The target is a MarR-family DNA-binding transcriptional regulator from Paenibacillus. Its site is mostly helical, with exposed nonpolar side chains bordered by charged ones, and the design set against it is a 94-residue minibinder.

Target sequence: MPEQGYLEMEQSFRQLLRKMSNEWTKYVDRSFSKSQFLILEKLVKEGPQKVSSLAEALFITAGAITGMSDKLIAGGYAERIRTEEDRRVVFLDVTDKGREMVKVMSEYRLSIIKRMMQGLTDDDMTNMSRIFAHMIDNLDRGEGTAD

Starting binder: HSSSDMSPAEKMMRVFDTMMQLQMKLDQIEMKYDLLMDAKYGKDGKDGKDGKDGKDGKEKYMSDEEFERRFKKYLVPDFEEVARLLQELKELLQ

Backbone model:
Amino acid sequence: MPEQGYLEMEQSFRQLLRKMSNEWTKYVDRSFSKSQFLILEKLVKEGPQKVSSLAEALFITAGAITGMSDKLIAGGYAERIRTEEDRRVVFLDVTDKGREMVKVMSEYRLSIIKRMMQGLTDDDMTNMSRIFAHMIDNLDRGEGTAD
Amino acid sequence: HSSSDMSPAEKMMRVFDTMMQLQMKLDQIEMKYDLLMDAKYGKDGKDGKDGKDGKDGKEKYMSDEEFERRFKKYLVPDFEEVARLLQELKELLQ
């Protein structure tokens, strides 16, 4: 039946995405909690952050952010800095080691995808892209009546 | 990036990488939302009836106004990033 074929395809696609995500998550978890990794990514993307701003952004207490910061610092991934203007304000900044670790993790994510696609031909890739585009186009045209 | 033609393999690599980034962002949103709910209602309790609003952001309960302010400031941008990643997927597949 066509409906059972669609369900099996959807389940297989969902399983594929879950396997990729689980492999990635296991790799990150070797080094960081989820909150620690989020802090580290924010420092790489946005530069130094006030510790109080990080606590607010993660909806946690000052004690909790201090503990997370201490662990990142102990690992060599982050450092505390203070400005000359107001030494009461503490910033957290990423180190070169922290920046490199985020890069290594991004490269590992791409390696998971490369392994997943190993053995596929250019025709396979073209067909996958065409099929995905067709499904997206169907959803764009089906608006209005399915509400 | 001198190529105007992305190879089929490069395109699908970007599609799946974007899908993984999307899943990572959704996981981060879920984690941050759980943390926000813990801050509003207290850890393990999830019951705002016994608490008072957390005007100074302490470990006690958070007001509805402060909850909405923090949600807008720190979660809405994450949802906007999700929307951007979905648009990127659509453009890659055109």

Every structure and outcome here is computed, not measured. Each variant is made from the best design so far, called the reference, and compared with it.

What happens with isoleucine in place of the binder's Leu36, glutamate in place of Lys73 and valine in place of Leu93?

Result: The variant is predicted to bind far worse and has no reliable pose. In the reference, Leu36 rests on target Phe59, Lys73 grazes target Glu56, and Leu93 meets target Ser129, Phe132, Ala133 and Ile136. Altered packing or repulsion between glutamates could be responsible, but the mutations cannot be separated.

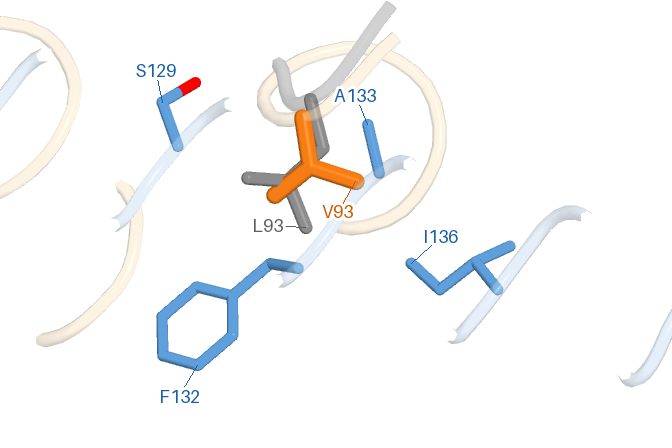
Valine in place of Leu93 near target Phe132 and Ile136, with the old side chain gray, the new one orange and target residues blue. In every panel, a dashed line is a polar contact in that particular model; the text counts only contacts that most of the models share.

What about tyrosine in place of Leu35, in the binder's first helix?

Result: Predicted binding is much worse. Tyrosine touches target Phe59 and Ile60 just as leucine does, while binder Lys32 loses target Leu38 and binder Phe16 gains target Phe132. The ring may be too bulky here, though the contacts hardly explain so large a drop.

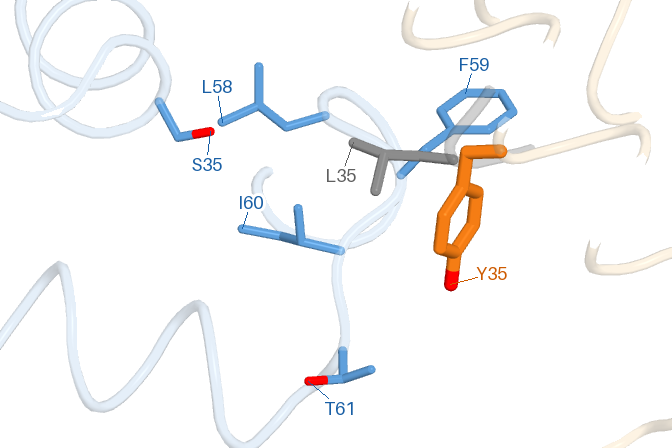
Tyrosine in place of Leu35, with target Leu58, Phe59 and Ile60.

How does leucine in place of the binder's Met12 fare?

Result: It is predicted to bind worse. Both side chains lie against target Met117, Met125, Met128, Ser129 and Phe132, but neighboring contacts shift, with some gained and others lost, including binder Pro8 on target Met125. Flexible, unbranched methionine may fit this greasy patch more easily.

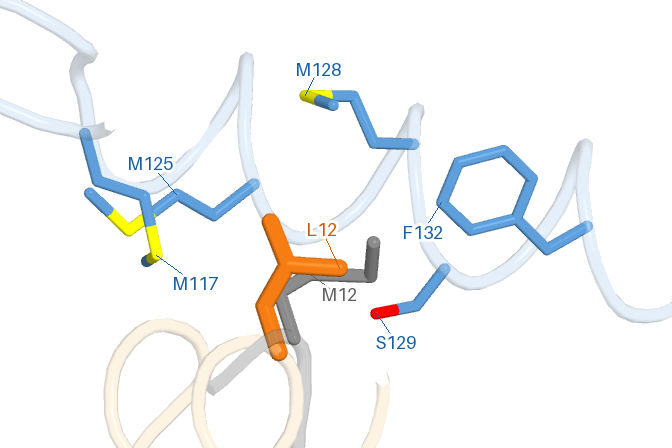
Leucine in place of Met12, among target Met117, Met125, Met128 and Phe132.

What does phenylalanine in place of the binder's Met31 do?

Result: This variant is predicted to bind better and becomes the reference. The ring keeps methionine's contacts with target Lys34 and Ser35 and also reaches Leu38. Covering more nonpolar surface plausibly accounts for the gain.

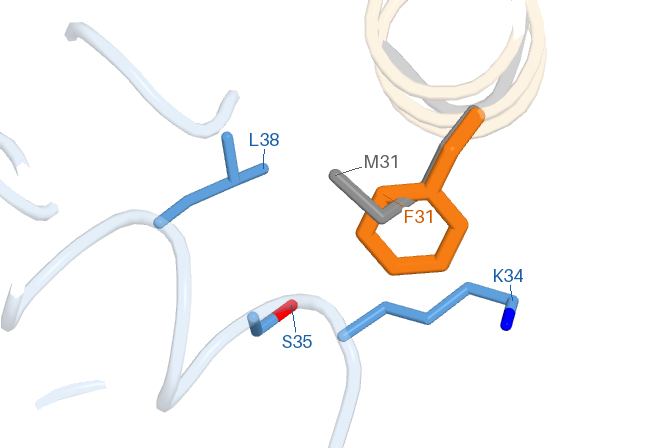
Phenylalanine in place of Met31, with target Lys34, Ser35 and Leu38.

What comes of phenylalanine in place of both Leu35 and Leu93, with leucine in place of the binder's terminal Gln94?

Result: Binding is predicted to be far worse, and no dependable pose emerges. In the reference, Leu35 meets target Phe59, Leu93 meets target Phe132 and Ile136, and Gln94 has no lasting partner. A ring at 35 is suspect, given the earlier tyrosine, but its share is unknown.

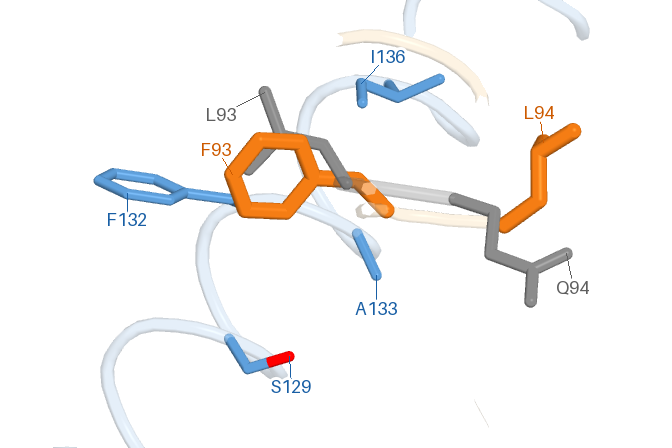
Phenylalanine in place of Leu93 and leucine in place of Gln94, overlaid on the earlier design's pose near target Phe132 and Ile136.

What about arginine in place of Ala9, phenylalanine in place of Met13 and lysine in place of Gln23, all in the binder's first helix?

Result: Predicted binding is about the same, so the reference stays. Where alanine only brushes the target, Arg9 hydrogen-bonds to the backbone of Met117 and Leu120 and leans on Met125. Phe13 keeps methionine's partners, and Lys23 sits more fully against target Ser21. The added contacts bring no net benefit.

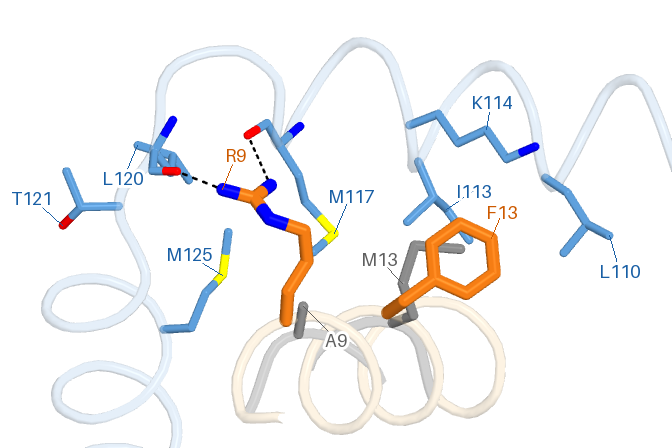
Phenylalanine in place of Met13 and arginine in place of Ala9, with target Ile113, Met117, Leu120 and Met125.

How does the binder respond to tyrosine in place of both Phe31 and Leu35, with glycine in place of Arg69?

Result: It is predicted to bind far worse. Tyr31 gives up target Lys34, Ser35 and Leu38 for a hydrogen bond to the backbone of Phe59, which Tyr35 still touches. Glycine removes Arg69's salt bridge with target Glu56, and binder Gln28 loses its hydrogen bond to target Glu41. Tyr35 is costly alone, so the other mutations cannot be judged.

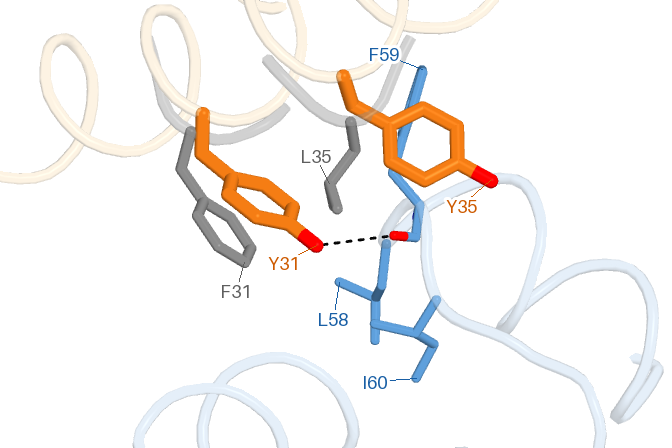
Tyrosine in place of Phe31 and Leu35, with the old binder overlaid on the new pose, near target Leu58, Phe59 and Ile60.

What follows from leucine in place of the binder's Phe16 and Phe31, plus arginine in place of Leu93?

Result: The prediction is for much worse binding. Leu16 keeps target Ile113 and gains Met117 but loses Met20 and Met116, while Leu31 holds only target Lys34. Arg93 leaves target Phe132 and Ile136 for Ala133 and a salt bridge with Asp137. The new charge pair does not appear to repay the lost nonpolar packing.

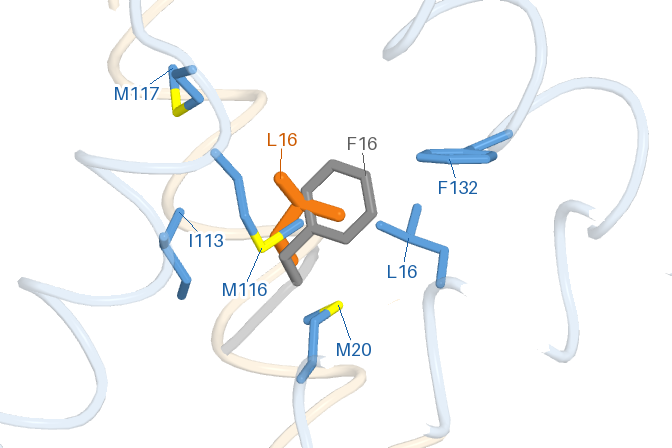
Leucine in place of Phe16, with target Met20, Ile113, Met116 and Met117.

What does arginine in place of the binder's Ala9 do alone?

Result: Predicted binding is essentially unchanged, and the mutation is not kept. The longer side chain reaches target Met125 and hydrogen-bonds to the backbone of target Leu120. The cost of taking arginine out of water and restraining it may cancel that bond's value.

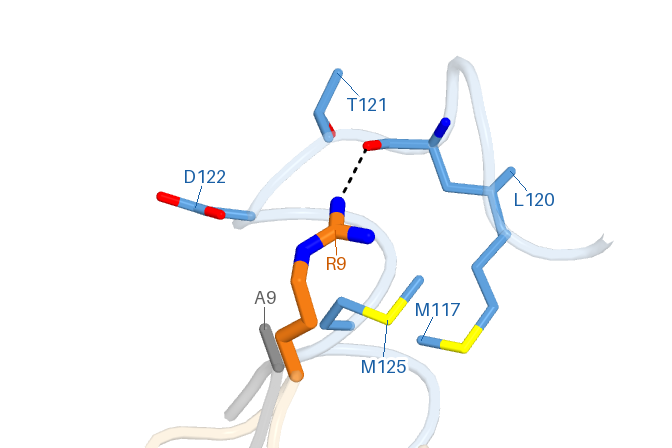
Arginine in place of Ala9, with target Met117, Leu120 and Met125.

What about tryptophan in place of the binder's Gln28 and Lys32, with leucine in place of Tyr74?

Result: This variant is predicted to bind far worse, with no trustworthy pose. In the reference, Gln28 hydrogen-bonds to target Glu41, Lys32 lies on target Leu38 and Phe59, and Tyr74 hydrogen-bonds to target Glu56. Crowding by the large rings and loss of these polar bonds are both possible causes.

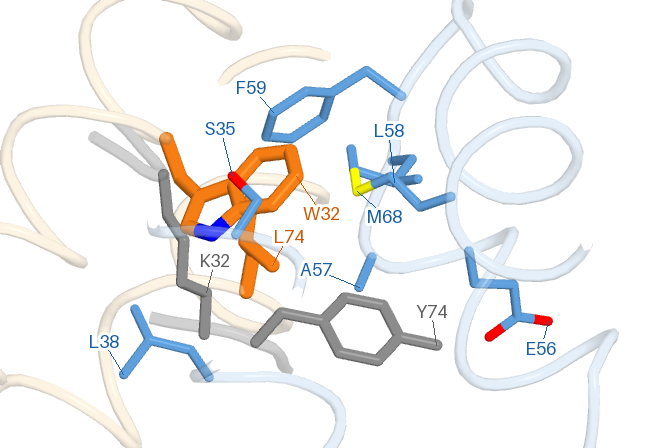
Tryptophan in place of Lys32 and leucine in place of Tyr74, near target Leu38, Glu56 and Phe59.

What is the effect of tyrosine in place of the binder's Phe16?

Result: Modelled binding is far worse, and the binder cannot be placed with confidence. Phe16 nestles among target Met20, Ile113 and Met116. Tyrosine adds only a hydroxyl, which probably finds neither room nor a hydrogen-bonding partner in this oily pocket.

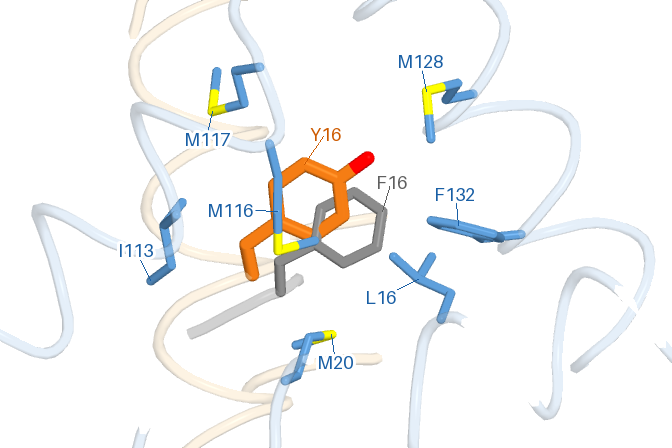
Tyrosine in place of Phe16, with target Met20, Ile113 and Met116.

How do tyrosine in place of the binder's Phe31, arginine in place of Lys73 and isoleucine in place of Tyr74 fare together?

Result: They are predicted to make binding much worse. Tyr31 keeps target Lys34 and Leu38 and hydrogen-bonds to Ser35, and Arg73 forms a salt bridge with target Glu56. Ile74 retains target Phe59 but loses Ala57 and the hydrogen bond to Glu56. That loss may outweigh the new bonds, although no mutation is isolated.

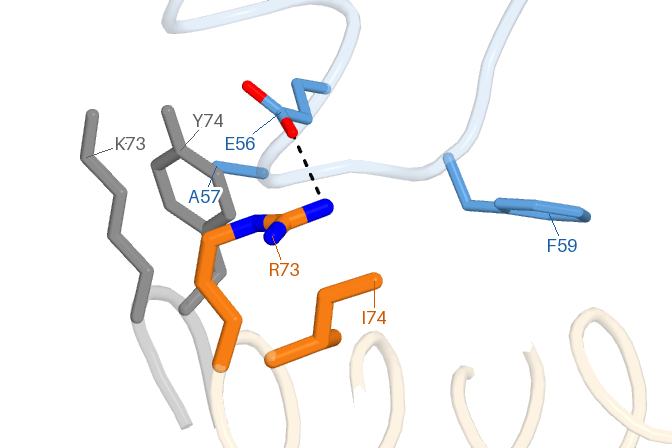
Isoleucine in place of Tyr74 and arginine in place of Lys73, with target Glu56, Ala57 and Phe59.

What happens with arginine in place of the binder's Ala9, isoleucine in place of Met24 and histidine in place of Tyr74?

Result: The variant is predicted to bind better, and all three mutations enter the reference. Arg9 again bonds to the target backbone at Met117 and Leu120, and Ile24 takes over methionine's contact with target Trp24. His74 preserves tyrosine's hydrogen bond to target Glu56 and its packing on Ala57 and Phe59. Binder Gln21 newly meets target Arg109. Arg9 is neutral alone, so the gain presumably needs Ile24, His74 or the combination.

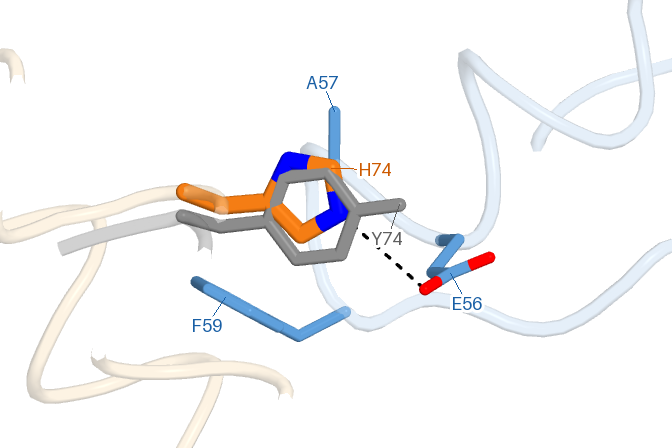
Histidine in place of Tyr74, with target Glu56, Ala57 and Phe59.

What does phenylalanine in place of the binder's Met13 do alone?

Result: Predicted binding holds level, and Met13 stays. The ring adds target Leu110 to methionine's partners Ile113, Lys114 and Met117, but binder Phe16 loses target Ile113. The gain and loss may offset each other.

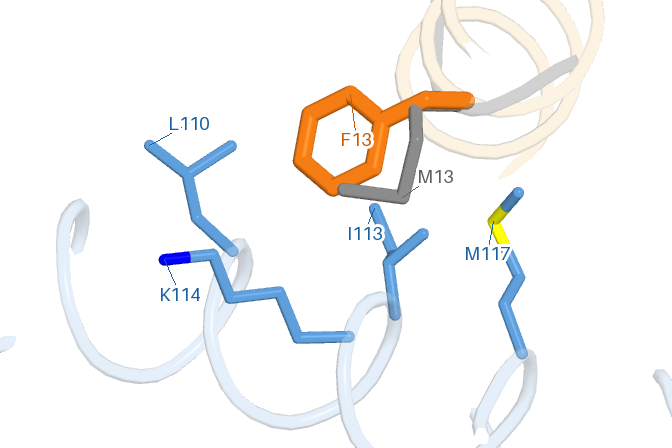
Phenylalanine in place of Met13, with target Leu110, Ile113, Lys114 and Met117.

What about lysine in place of Asp56, in the binder's loop?

Result: There is no appreciable change in predicted binding, and the reference stands. Neither side chain makes lasting contact with the target, which probably explains why reversing the charge matters so little.

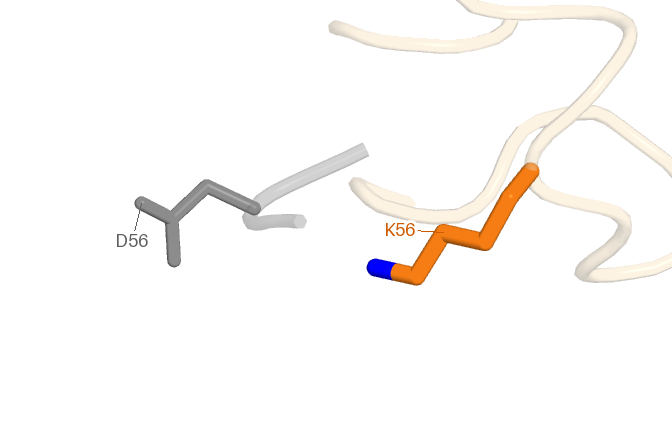
Lysine in place of Asp56, with the old binder overlaid on the new pose and no target residue close enough to draw.

The best design overall carries Arg9, Ile24, Phe31 and His74. Its modelled interface is confident, and it is predicted to bind far better than the start.

Final binder: HSSSDMSPREKMMRVFDTMMQLQIKLDQIEFKYDLLMDAKYGKDGKDGKDGKDGKDGKEKYMSDEEFERRFKKHLVPDFEEVARLLQELKELLQ

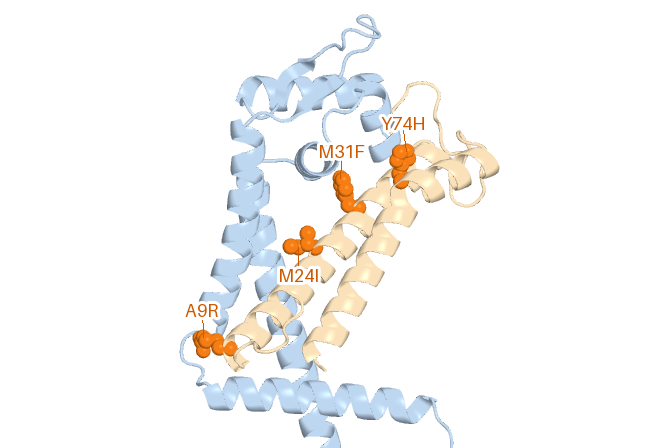
The final complex, with the target pale blue, the binder pale orange and side chains that differ from the start as orange spheres.

The predictions favor a nonpolar face along the binder's first helix. It has flexible methionine at 12 against target Met125, Met128 and Phe132, phenylalanine at 16 in the pocket of target Met20, Ile113 and Met116, and methionine or phenylalanine at 13. Further along, isoleucine at 24 meets target Trp24, phenylalanine at 31 reaches target Leu38, and leucine at 35 rests on target Phe59.

In the second helix, the favored designs keep Leu93 against target Phe132 and Ile136, and a hydrogen-bonding ring at 74, histidine or tyrosine, beside target Glu56. They also retain binder Asp17, Gln28 and Arg69, paired with target Arg109, Glu41 and Glu56 respectively, though none of these positions is tested alone.

The predictions argue against tyrosine at 16 or 35 and leucine at 12. Less certainly, since they appear only in combinations, they disfavor aliphatic side chains at 74, tyrosine at 31 and replacements for Leu93. An extra hydrogen bond or salt bridge is not enough by itself to improve predicted binding.